Designing a nanobody against a bacterial PepSY domain-containing protein

A tyrosine on a helix of the target, a bacterial PepSY domain-containing protein, is the landmark of this site, with several nanobody residues gathered around its ring. Every structure and effect here comes from computation, not experiment.

Target: MTVTVLEAVEDMLRSTYQQGKWTDGQRFFVQVRAYLGSQVHIRLHNMETGVTYDRLYDLSTGQVVAEHERASR

Starting nanobody: QVQLQESGGGSVQAGGSLTLSCAASGYTGNIRLMGWFRQAPGKENEGVAAITLRTGRPTYADSVKGRFTISRDNAKDTVYLRMNSLKPEDTAIYYCASITLDLLRLLVESYWGQGTQVTVSS

Computed backbone of the complex, before any changes:
Amino acid sequence: MTVTVLEAVEDMLRSTYQQGKWTDGQRFFVQVRAYLGSQVHIRLHNMETGVTYDRLYDLSTGQVVAEHERASR
Amino acid sequence: QVQLQESGGGSVQAGGSLTLSCAASGYTGNIRLMGWFRQAPGKENEGVAAITLRTGRPTYADSVKGRFTISRDNAKDTVYLRMNSLKPEDTAIYYCASITLDLLRLLVESYWGQGTQVTVSS
Repeated sequence: MTVTVLEAVEDMLRSTYQQGKWTDGQRFFVQVRAYLGSQVHIRLHNMETGVTYDRLYDLSTGQVVAEHERASR
Repeated sequence: QVQLQESGGGSVQAGGSLTLSCAASGYTGNIRLMGWFRQAPGKENEGVAAITLRTGRPTYADSVKGRFTISRDNAKDTVYLRMNSLKPEDTAIYYCASITLDLLRLLVESYWGQGTQVTVSS
């Protein structure tokens, strides 16, 4: 089932919400990068802590192909 | 600014039901998700349920699947959490939370309400 970039961003927001990655007043910067073959990389960059949550989505299937959480530097 | 007001909390016997509601006000046009977190004394916040306002797609914590149902009204500024088969371990302060997405600034922000107490006695 194909999905849009917006749908993938919403899926990631929903997943991070469920995982308890949010607190009151927290802000993330969103970065999106497209690759060949229907893949998109979405990064949520926590503006307070510097932690990033990264997912690679396959837009043709709506599936998460890879994900990674990186601690701040 | 988004302001969130929870209601519907209270005390109930184990096995009972409650419905929480959350109304958003202020600058609500960018809200993408709404839902609930809960915090029991001495515990970390737990994400309970959330719903994508554009699509109505929900997500649930494993601990509440099959017992709790999140829904939205047609105006998309109010969400409900129907809680069935309540257990003492569901006792907590329940916070409504929203996530906004500003597509022009690529900024995501979380706003929480003040919380409503749910107490489940055995």

Numbering runs sequentially along each chain, not by an antibody scheme. That tyrosine is target Tyr17. The binder's CDR1 and CDR2 face its helix, while CDR3 pairs with the target strand from Gly25 to Val30. Each step modifies the current lead, initially the starting nanobody.

Binding-wise, the R54N and E109R variant is predicted to be impaired. In CDR2, Arg54 forms salt bridges with target Glu7 and Glu10, whereas Asn only grazes Glu10. In CDR3, Arg109 still packs on target Arg27 but brings like charges together. Either replacement could be responsible, and neither is kept.

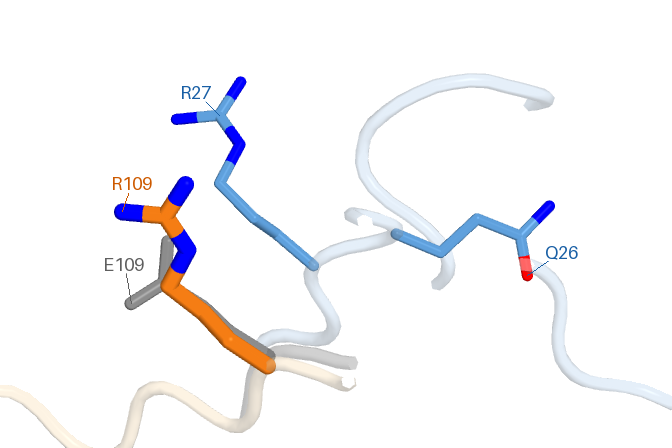
E109R beside target Gln26 and Arg27, with the old side chain gray, the new one orange and target residues blue. Throughout, dashed lines are the polar contacts of just the one model drawn; the text follows the consensus of the predictions, so the two can differ.

Consider R57D with E109Y. Relative to the current lead, predicted affinity is lowered. Asp57 removes a like-charge pairing between CDR2 and target Arg14 but hardly reaches that residue. Tyr109 lies against target Arg27 without a complementary charge, and binder Arg32 loses its salt bridge to target Glu10. The lead stands.

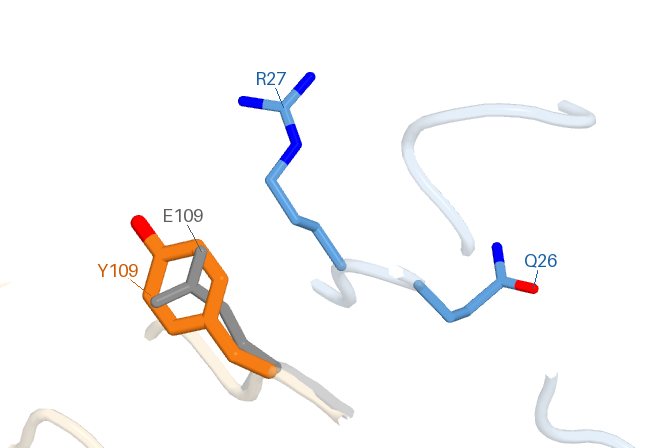
E109Y with target Gln26 and Arg27.

Carrying R54I and S110G, the binder is predicted to bind better and becomes the current lead. Ile54 trades salt bridges for packing on target Leu6, Glu7 and Glu10, plus a backbone hydrogen bond to Glu10. Gly110 in CDR3 gives up contact with target Trp22 but keeps the backbone pairing with Gly25 and Gln26.

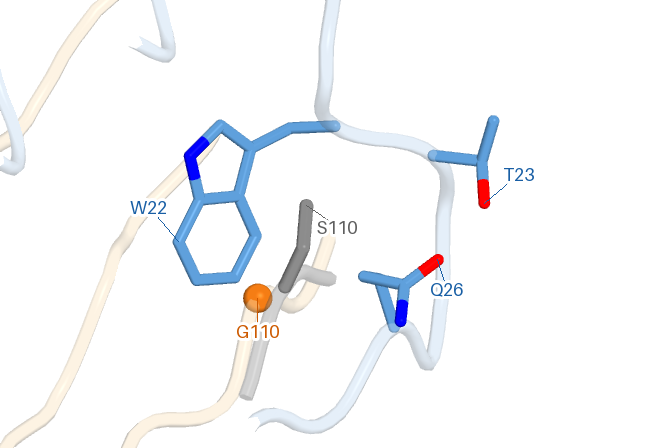
S110G near target Trp22, Thr23 and Gln26.

Binding-wise, the I54R reversion is impaired in the model, so Ile54 stays. Arginine recovers its salt bridges to target Glu7 and Glu10 but loses the packing, including on Leu6. This step isolates the position and suggests that covering this patch is worth more than pairing its exposed charges.

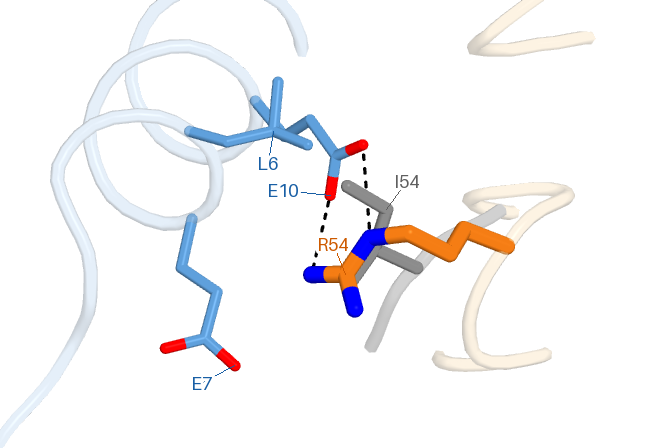
I54R facing target Leu6, Glu7 and Glu10.

Consider I54F with G110E. Computed affinity drops sharply, and no reliable complex emerges. Phenylalanine may be too bulky for the helix patch Ile54 covers, or glutamate may crowd the spot where Gly110 meets the target strand. Both are dropped.

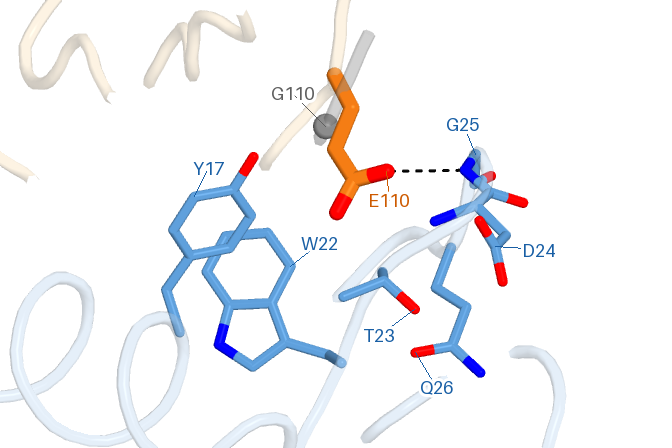
G110E among target Tyr17, Trp22, Thr23, Asp24, Gly25 and Gln26.

Carrying E109G and Y111F, the binder is expected to bind far worse than the current lead, with no dependable pose. Gly109 removes the side chain resting on target Arg27 and may loosen CDR3. Phe111 removes a hydroxyl from a residue that only brushes target Asp24. Their effects cannot be separated.

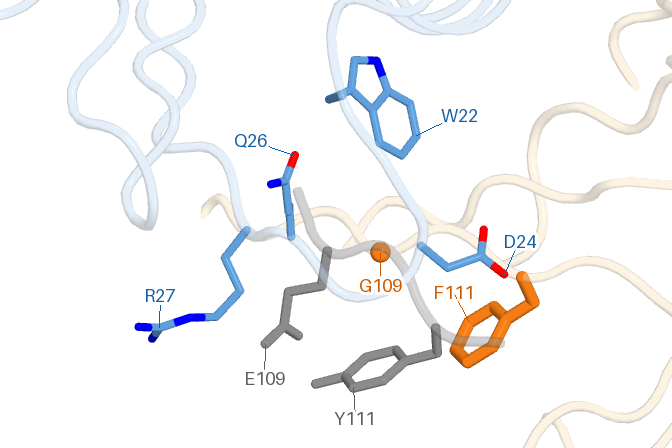
E109G and Y111F with target Trp22, Asp24, Gln26 and Arg27.

Binding-wise, the R57T and R105V variant is predicted to be severely impaired. Thr57 loses arginine's faint contact with target Asp11 and Arg14, while CDR3 position 105 skims target Phe29 either way. Elsewhere, binder Arg32 leaves target Leu6 and binder Thr55 loses a hydrogen bond to target Glu10, so the damage may be indirect.

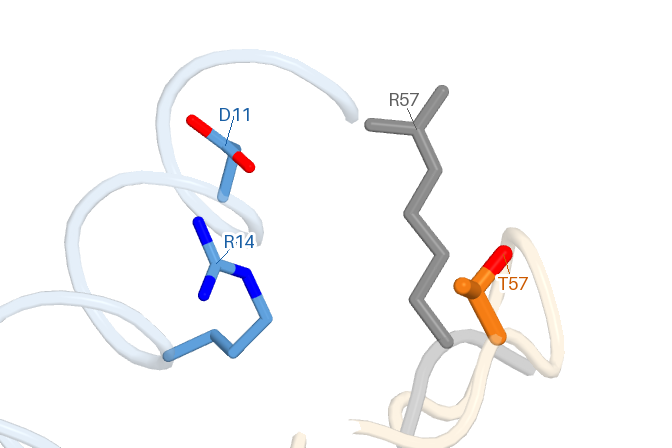
R57T near target Asp11 and Arg14.

Consider L106I alone. Modelled affinity falls far below that of the current lead, and the placement becomes uncertain. Leu106 in CDR3 pairs backbone to backbone with target Val30. Isoleucine branches closer to the main chain, which might disturb the local fit.

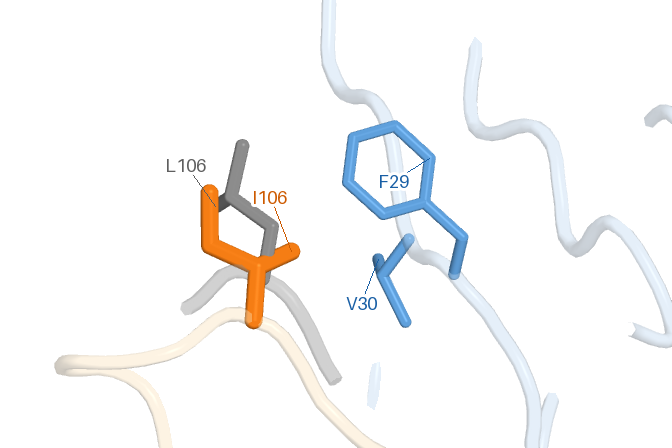
L106I beside target Phe29 and Val30.

Carrying L101E, the binder is predicted to bind far worse and finds no convincing pose. Leu101 in CDR3 lightly touches target Leu6, Val9 and Val30. These are all nonpolar, so a carboxylate would probably shed water without finding a partner.

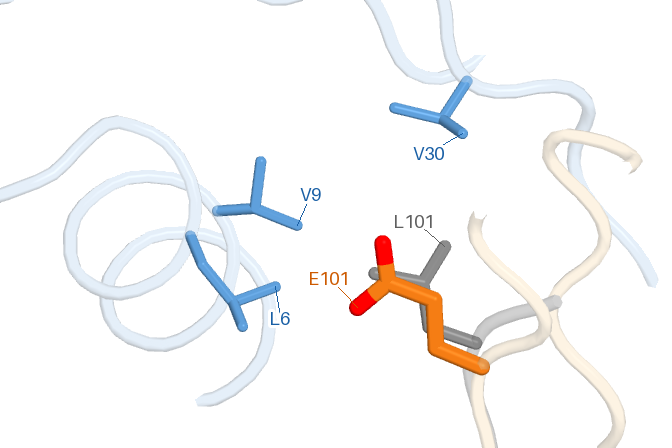
L101E laid onto the earlier design's pose, with target Leu6, Val9 and Val30.

Binding-wise, the T59Q variant is heavily impaired in the prediction, with no trustworthy docking. Thr59 in CDR2 packs on target Arg14 and hydrogen bonds to Gln18. Glutamine is polar too, but probably too long to reproduce that arrangement.

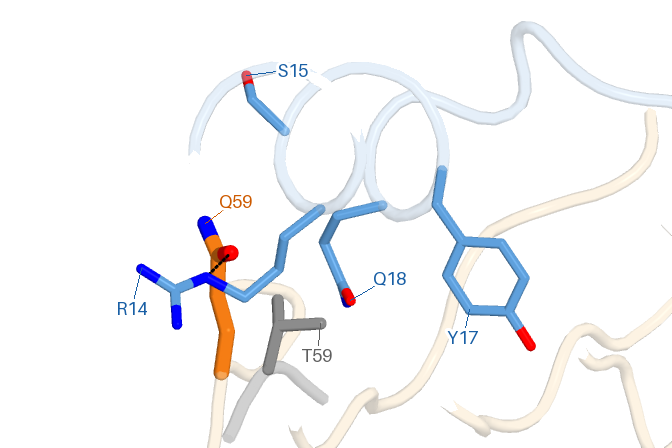
T59Q with target Arg14, Ser15, Tyr17 and Gln18.

Consider L106V. Predicted affinity is greatly lowered, although valine keeps the backbone bond to target Val30 and even packs against it. The binder's Arg32 and Thr55 again lose their contacts with target Leu6 and Glu10. Valine shares isoleucine's early branching, but the local contacts do not explain the loss.

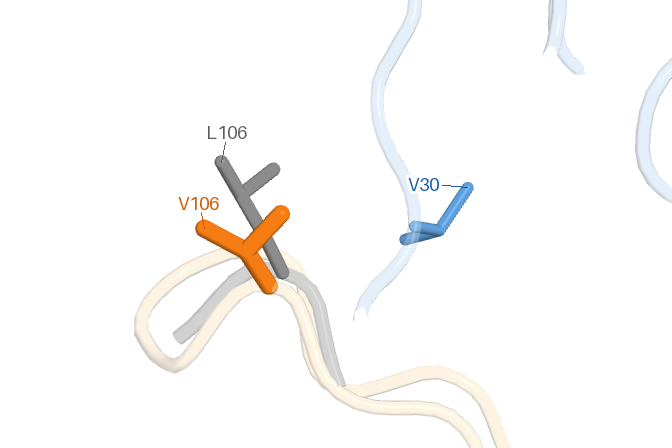
L106V against target Val30.

Carrying T52I, the binder is computed to bind far worse, without a settled pose. Thr52 in CDR2 sits against target Glu10 and Arg14. Swapping its hydroxyl for a larger nonpolar group plausibly crowds these charged neighbors.

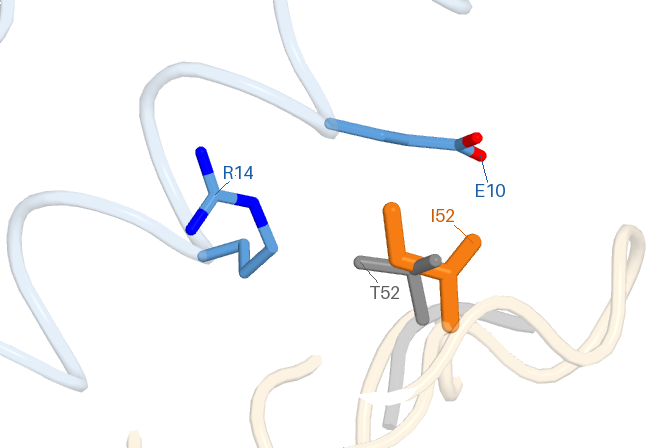
T52I beside target Glu10 and Arg14.

Binding-wise, the I99V and R105P variant is predicted to be badly impaired, and its position on the target is unresolved. Ile99 in CDR3 packs into target Leu13, Tyr17 and Trp22, which valine may underfill. Proline at the peripheral position 105 could instead distort the loop.

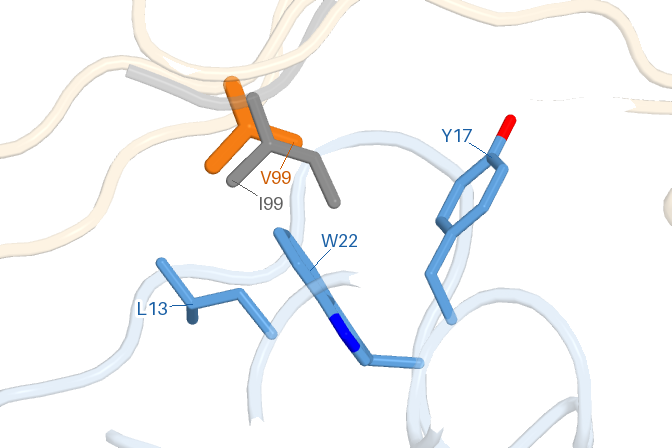
I99V facing target Leu13, Tyr17 and Trp22.

Consider R57D with T59H. Expected affinity is much lower than for the current lead. Asp57 makes no lasting target contact, and His59 stays on target Arg14 but loses the hydrogen bond to Gln18. Binder Thr52 and Thr55 also lose helix contacts, which hints that CDR2 sits less well.

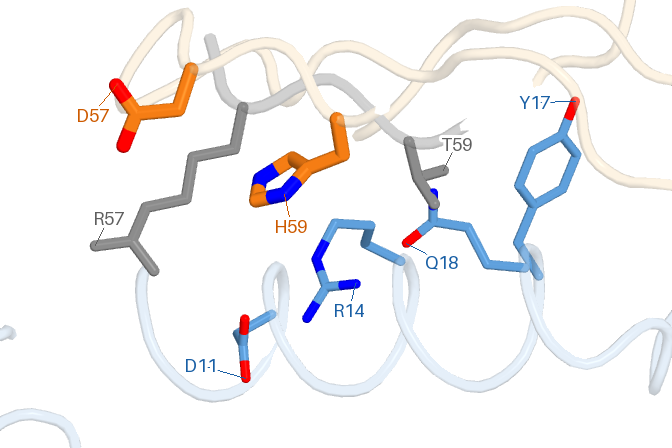
T59H and R57D with target Asp11, Arg14, Tyr17 and Gln18.

Carrying L53R and R57D, the binder is predicted to bind better and takes over as the current lead. Asp57 now packs on target Arg14, a sensible charge match. Arg53 in CDR2 keeps leucine's backbone hydrogen bond to target Glu10, and binder Arg32 regains its salt bridge there. Since R57D also appears in losing pairs, context seems to matter, and neither replacement earns sole credit.

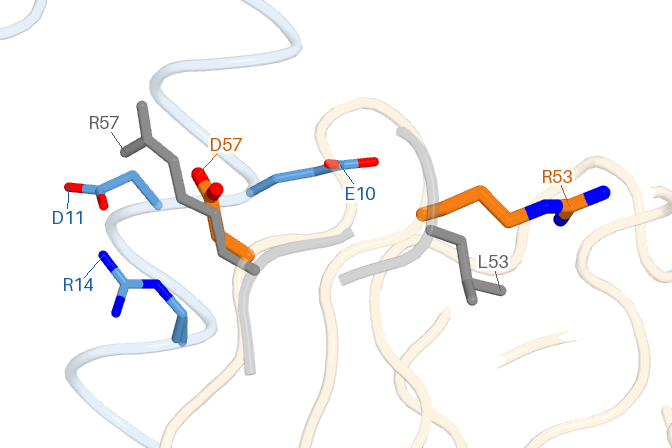
R57D and L53R with target Glu10, Asp11 and Arg14.

Binding-wise, the L107F variant is improved in the model and becomes the current lead. Leu107 in CDR3 touches target Met47, whereas phenylalanine lies on target Arg27 and Phe29, likely good partners for an aromatic ring. Binder Glu109 gains a salt bridge to Arg27, and binder Val108 adds packing on target Phe28.

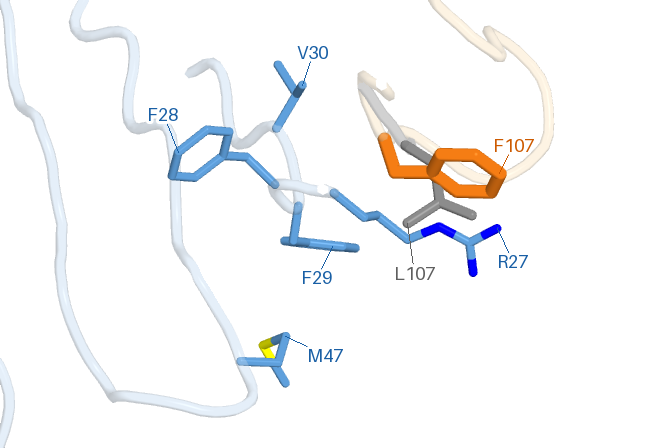
L107F among target Arg27, Phe28, Phe29, Val30 and Met47.

Consider R32Y with T59Y. Predicted affinity is lowered steeply, so both are discarded. Arg32 in CDR1 packs on target Leu6, Glu10 and Leu13 and forms a salt bridge with Glu10, while tyrosine makes only glancing contact. Tyr59 keeps target Arg14 but loses the hydrogen bond to Gln18. Either loss could matter.

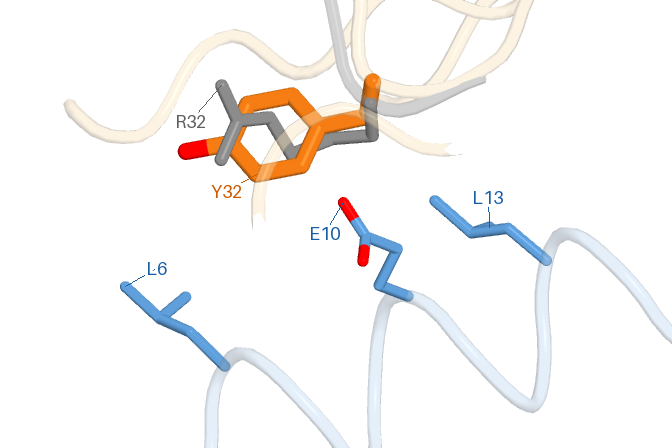
R32Y facing target Leu6, Glu10 and Leu13.

The best design overall carries L53R, R54I, R57D, L107F and S110G. It is predicted to bind far better than the start, with a confidently modelled interface.

Final nanobody: QVQLQESGGGSVQAGGSLTLSCAASGYTGNIRLMGWFRQAPGKENEGVAAITRITGDPTYADSVKGRFTISRDNAKDTVYLRMNSLKPEDTAIYYCASITLDLLRLFVEGYWGQGTQVTVSS

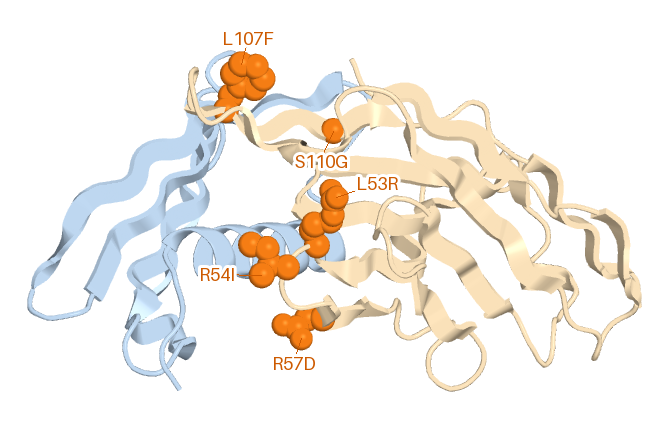
The final complex, target pale blue and binder pale orange, with side chains that differ from the start as orange spheres.

Along the target helix, the predictions favor binder Ile54 over Leu6, Glu7 and Glu10, small threonines at 52 and 59 around Arg14, and Arg32 paired with Glu10. Asp57 is favored in the company of Arg53. Nonpolar binder residues Leu33, Phe37, Ala50 and Ile99 cover the target's Leu13, Tyr17 and Trp22 cluster.

Along the target strand, they favor backbone pairing through binder Leu106, Val108 and Gly110, an aromatic ring at 107 on target Arg27 and Phe29, and an acid at 109 facing Arg27. They argue against larger side chains at binder positions 52 and 59, a negative charge at 101, isoleucine or valine at 106, and trading Ile54's packing for salt bridges.